User: The target is the putative copper chaperone CopZ from Christensenella: MHKIIKIEGMTCGHCAQRVETLLNQMENVSARVYLEQNAADVDVGAQVSDETLRAVVENAGFQVTSIE
The starting antibody Fv is: VH: EVKLEESGGGLVQPGGSMKLSCVASGFSLIVRHMNWVRQSPEKGLDWVAEISKFRPLHVTHYAESVKGRFTISRDDSKNSVYLQMNNLRPEDTGIYYCTPTIRHLMYWGQGTLVTVSA VL: DVVMTQTPLSLPVSLGDQASISCRSSQSDPELIGLILVHWFLQKPGQSPKLLIYKNSKRFSGVPERFSGSGSGTDFTLKISRVEAEDLGVYFCSQRLLYTLTFGGGTKLEIK
How does it sit?

Reply: Every structure and effect described here is a model's prediction, not a measurement. Numbering runs sequentially along each chain, and residues not marked heavy or light are the target's.

The heavy chain covers the target's strands. Heavy H33, E50, S52, F54, V59 and H61 surround target Y34, while heavy E50, K53 and R103 form salt bridges with target R32, D41 and D43, respectively. Light CDR-L1 and CDR-L3 lie along the helix running from target G13 to Q25.

User: What does heavy S52->N/heavy I102->L/light L98->F do? Heavy S52 touches Y34 and heavy I102 touches R32. Light L98 rests against G13, A16, Q17 and V33, with a backbone hydrogen bond to R32.

Reply: This candidate underperforms the starting reference in silico. Heavy N52 adds a hydrogen bond to Q37 and heavy L102 still meets R32, but light F98 loses A16, V33 and the R32 bond. The ring may fit poorly between helix and strand.

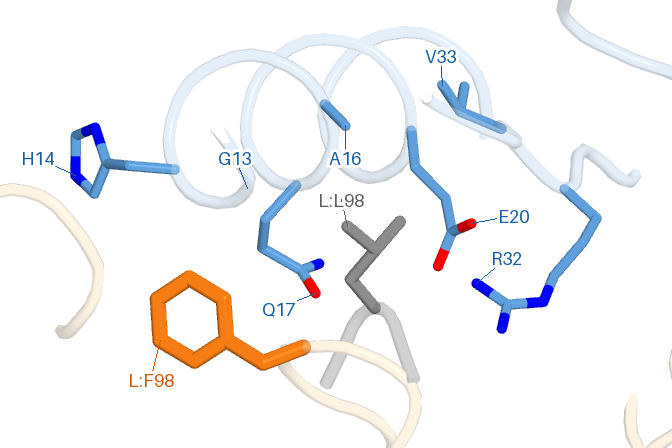
Light L98->F near target G13, A16, Q17 and V33, with the old side chain gray, the new orange and target residues blue. Throughout, dashed lines are the polar contacts of just the one model drawn; the text counts only contacts that most of the models share.

User: And light L37->D/L98->Y/Y99->L? Light L37 contacts N24 and Q25, light L98 spans helix and strand, and light Y99 hydrogen-bonds to E36 and target L35's backbone.

Reply: Predicted binding is reduced. Light D37 only grazes its partners, and light L99 has no stable contact. Light Y98 reaches target L35 but gives up V33 and R32. Losses at all three positions could contribute.

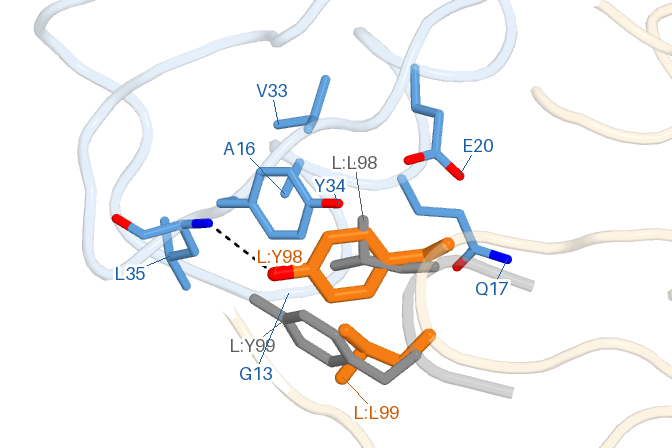
Light L98->Y/Y99->L near target A16, Q17, V33 and L35.

User: What about heavy I102->T/light L97->F/light L98->F? The original residues touch R32, Q17 and the helix-strand junction, respectively.

Reply: It is less likely to bind, by the model. Heavy T102 leaves R32, light F97 merely brushes H14 and Q17, and light F98 again misses A16 and V33. The larger rings apparently pack less well than the leucines.

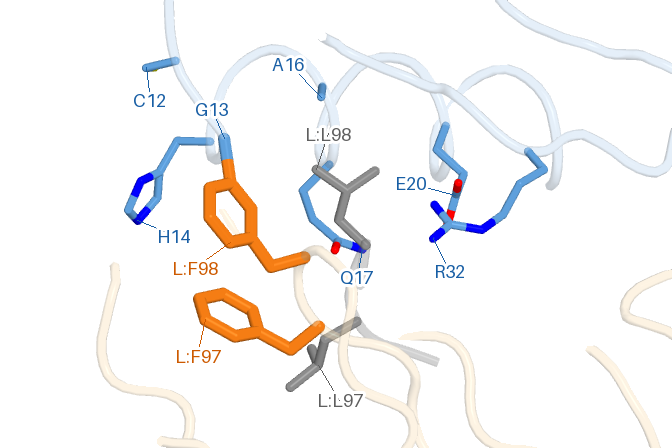
Light L97->F/L98->F near target G13, H14 and Q17.

User: How does light L32->W/L37->I/L98->H fare? Light L32 lies against Q17 and R18, light L37 against N24 and Q25, and light L98 between helix and strand.

Reply: The candidate underperforms in silico. Light W32 shifts toward G13 and H14, light I37 moves to T21, and light H98 retains only G13 packing and a backbone bond to Q17. Unchanged light D29 and L35 also lose hydrogen bonds, suggesting CDR-L1 is displaced.

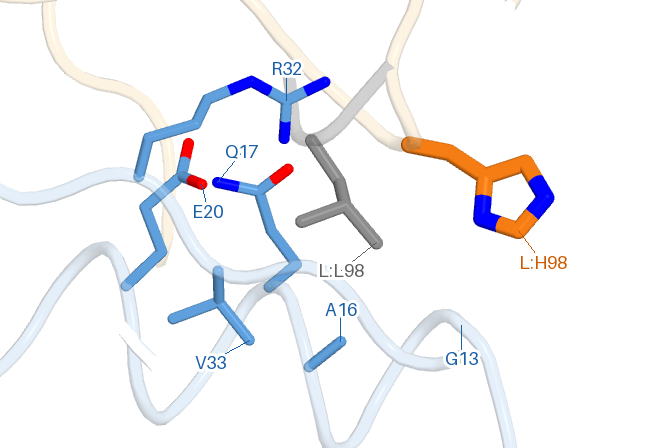
Light L98->H near target G13, A16, Q17 and V33.

User: Heavy R103 forms a salt bridge with D43. What happens with heavy R103->I?

Reply: Predicted binding is reduced. Isoleucine finds no lasting partner, and although heavy H104 picks up D43, several light-chain contacts disappear. This lone substitution suggests that a hydrogen bond from histidine does not replace arginine's charge pairing.

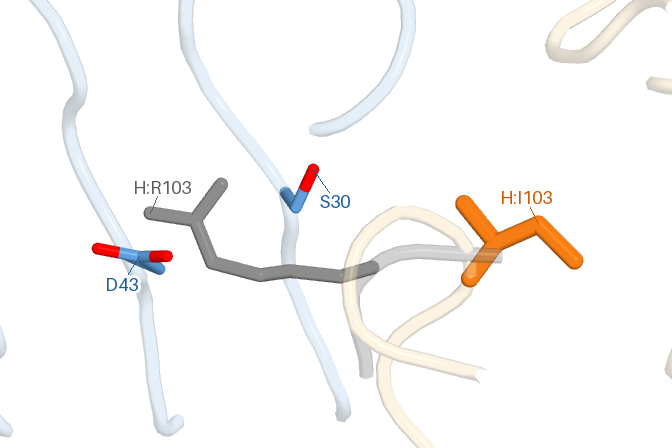
Heavy R103->I near target S30 and D43.

User: Consider heavy F54->V/light E31->Q/light R96->Q. Heavy F54 covers I4, Y34 and Q37. Light E31 touches H14 and pairs with R18, while light R96 sits near the like-charged R32.

Reply: By the model, this candidate is far less likely to bind. Heavy V54 loses the target, light Q31 keeps only H14, and heavy R103's salt bridge goes too. Any relief of repulsion by light Q96 seems outweighed by lost packing and charge pairs.

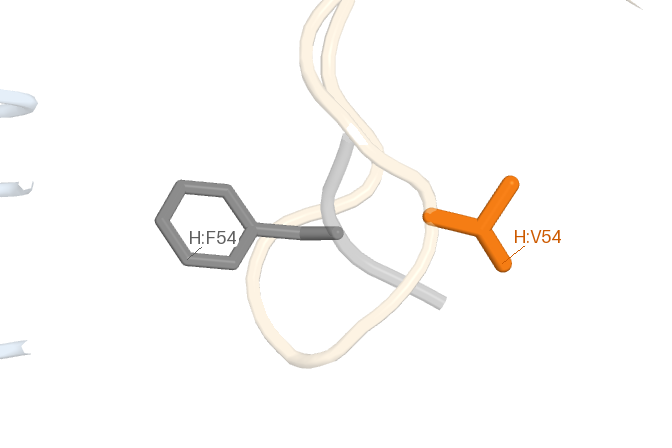
Heavy F54->V, with the old binder superimposed on the new pose and no target residue near enough to draw.

User: What of light L35->F/L98->M/Y99->E? Light L35 contacts T21, L22 and Q25, light L98 reaches A16 and V33, and light Y99 bonds to E36.

Reply: It underperforms the reference in silico. Light F35 slides to R18 and T21, and light M98 loses A16 and V33 despite its flexibility. Light E99 puts a negative charge beside E36, probably replacing attraction with repulsion.

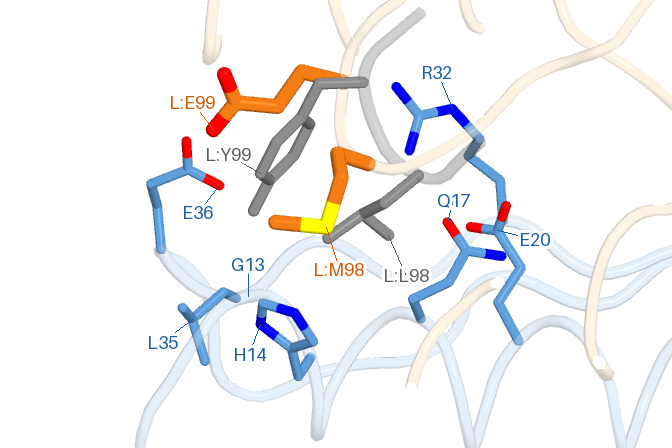
Light L98->M/Y99->E near target G13, Q17, L35 and E36.

User: And heavy R32->Y/K53->R/I102->N? Heavy R32 grazes H2, heavy K53 pairs with D41, and heavy I102 rests on target R32.

Reply: Predicted binding is improved, making this the new reference. Heavy R53 bridges both D41 and D43 and hydrogen-bonds to H2. Heavy N102 bonds to D43 and, through backbone, to S30, while heavy Y32 makes no stable contact. Extra hydrogen-bond donors plausibly suit this acidic patch, though no single substitution can be credited.

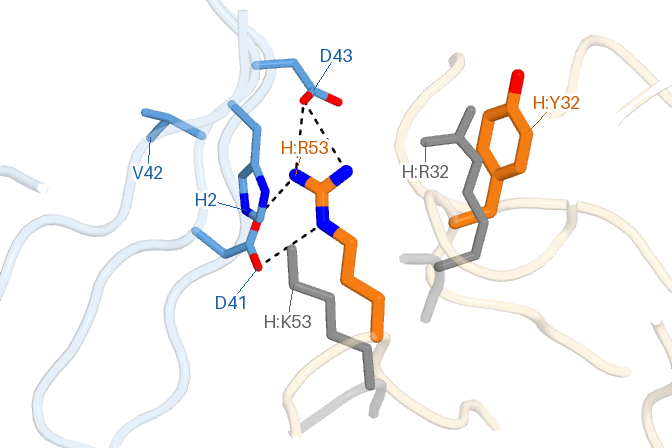
Heavy K53->R/R32->Y near target H2, D41 and D43.

User: How about heavy V31->S/heavy P56->L/light G34->D? None of these residues holds a consistent target contact.

Reply: The candidate outperforms the reference in silico and replaces it. Heavy L56 settles on Y34 and D41, and heavy R55 reaches H2 and I4, while heavy F54 leaves I4, Y34 and Q37. Removing proline may let CDR-H2 rearrange. Heavy S31 and light D34 still lack regular contacts, but could act indirectly.

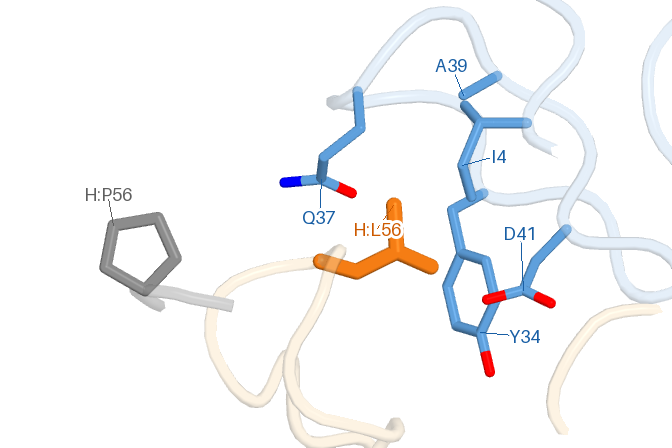
Heavy P56->L near target I4, Y34 and D41, with the old binder superimposed on the new pose.

User: Heavy L57 has no persistent contact with the target. What does heavy L57->N do?

Reply: It is more likely to bind, by the model, and becomes the reference. Heavy N57 packs against Q37 and hydrogen-bonds to it, so pairing two amides probably helps. Heavy L56 also gains I4 and heavy H33 recovers a bond to D41, although heavy R53 loses its bonds to H2 and D43.

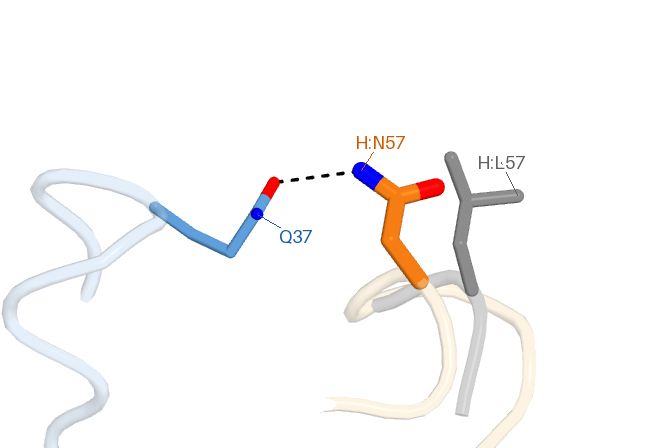
Heavy L57->N beside target Q37.

User: What about heavy L29->E/L56->T/R103->G? Heavy L29 has no regular contact, heavy L56 now covers I4, Y34, Q37 and D41, and heavy R103 pairs with D43.

Reply: Predicted binding is reduced. Heavy T56 bonds to D41 but loses I4 and Q37, heavy G103 makes backbone bonds to S30 and D43, and heavy E29 stays uninvolved. Heavy R53 regains D43, yet the new bonds apparently cannot compensate for losing the leucine and arginine.

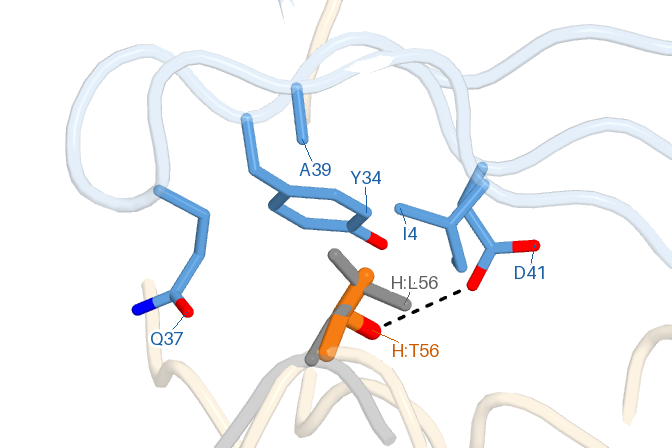
Heavy L56->T near target I4, Y34, Q37 and D41.

User: And heavy R55->D/heavy T101->R/light L98->E? Heavy R55 touches I4, heavy T101 skims target R32, and light L98 fills the helix-strand junction.

Reply: It underperforms by a wide margin in silico. No reliable binding arrangement emerges, so new contacts cannot be described. A charge in the leucine's nonpolar niche, or arginine near target R32, could be responsible, but that is conjecture.

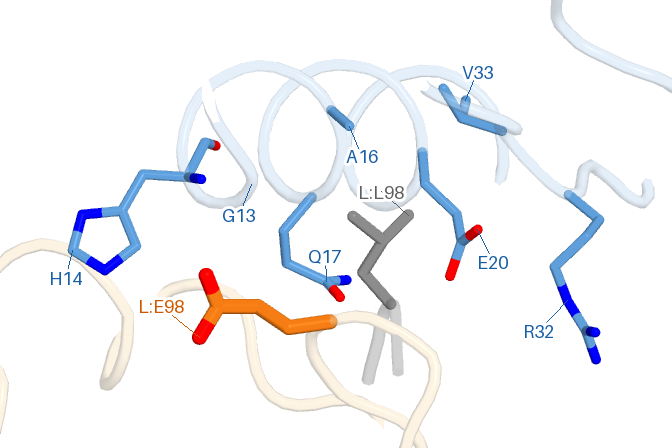
Light L98->E near target A16, Q17, R32 and V33.

User: In the reference, heavy S31 has a backbone hydrogen bond to H2. How does heavy S31->T compare?

Reply: Predicted binding is essentially unchanged, and the reference stays. Threonine packs against H2 instead of bonding to it, apparently an even trade.

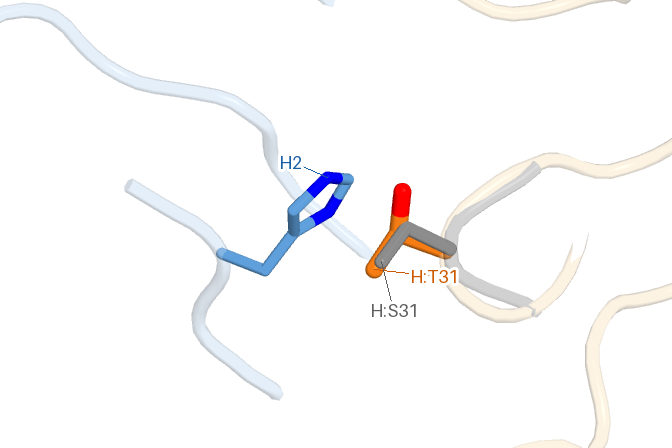
Heavy S31->T beside target H2.

User: Light D29 hydrogen-bonds to H14. What happens with light D29->P?

Reply: The model rates it less likely to bind. Proline hardly touches H14, light E31 loses its backbone bond to R18, and light L98 loses V33. The missing hydrogen-bond acceptor and a stiffer loop could both matter.

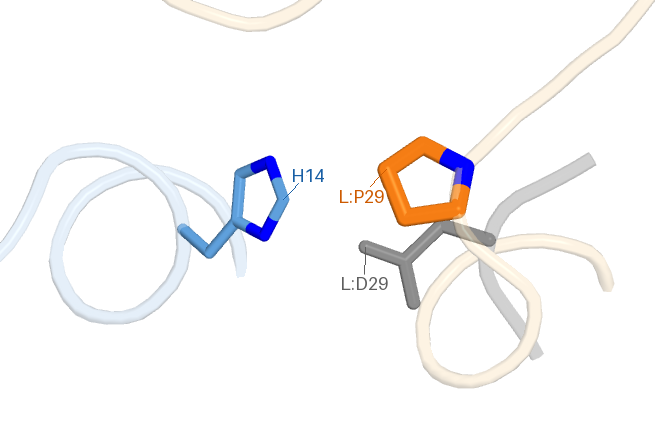
Light D29->P beside target H14.

User: What about heavy S28->T/H33->Q/R53->K? Heavy S28 lacks stable contacts, heavy H33 touches target R32 and bonds to Y34 and D41, and heavy R53 touches H2 and pairs with D41.

Reply: Predicted binding is sharply reduced. Heavy T28 remains uninvolved, and heavy K53 keeps the salt bridge and bonds to H2. Heavy Q33 still bonds to Y34 but loses D41 and its packing on Y34, while heavy E50 loses its Y34 bond. The histidine ring may organize this cluster, though its role is not isolated.

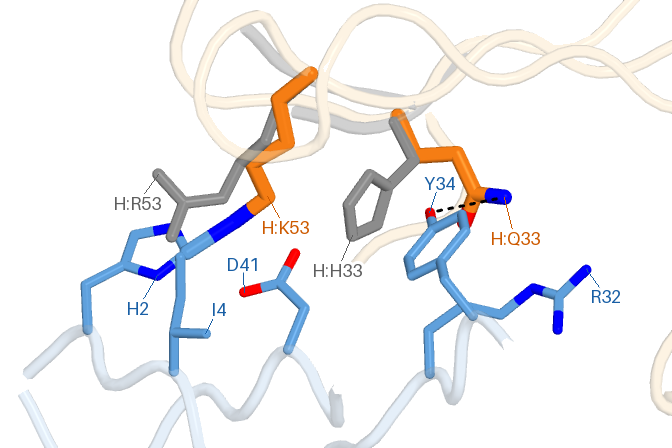
Heavy H33->Q/R53->K near target H2, R32, Y34 and D41.

User: Which design is best overall, and what does this target want?

Reply: The best carries heavy V31->S/R32->Y/K53->R/P56->L/L57->N/I102->N and light G34->D. It far outperforms the start in silico, with a confidently predicted interface.

Its sequence is: VH: EVKLEESGGGLVQPGGSMKLSCVASGFSLISYHMNWVRQSPEKGLDWVAEISRFRLNHVTHYAESVKGRFTISRDDSKNSVYLQMNNLRPEDTGIYYCTPTNRHLMYWGQGTLVTVSA VL: DVVMTQTPLSLPVSLGDQASISCRSSQSDPELIDLILVHWFLQKPGQSPKLLIYKNSKRFSGVPERFSGSGSGTDFTLKISRVEAEDLGVYFCSQRLLYTLTFGGGTKLEIK

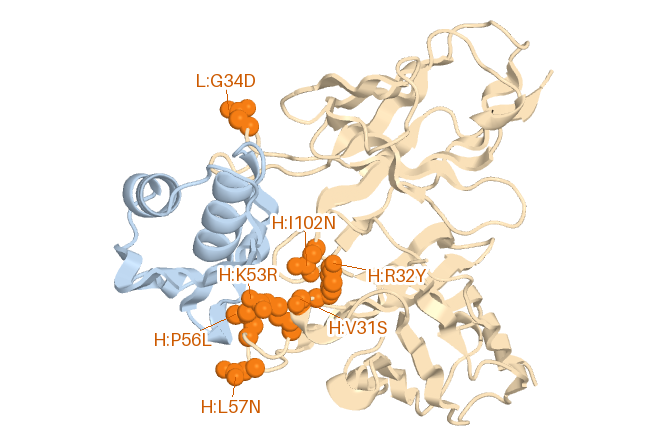
The final complex, with the target pale blue, the binder pale orange and side chains differing from the start as orange spheres.

On the strands, the predictions favor enclosing target Y34 with heavy H33, E50 and H61, and covering I4 and Y34 with a hydrophobic side chain like heavy L56. They favor arginines at heavy 53 and 103 for D41 and D43, an acid at heavy 50 for target R32, and an amide at heavy 57 for Q37. Heavy 31 accepts serine or threonine.

Along the helix, they favor leucines at light 32, 35, 37, 97 and 98, and aspartate at light 29 for H14. Every candidate replacing light L98 fares worse, though always alongside other substitutions.

The clearest things to avoid are isoleucine at heavy 103 and proline at light 29. Combined substitutions also argue against aromatic replacements for those leucines, an acid facing E36, and losing the ring of heavy H33.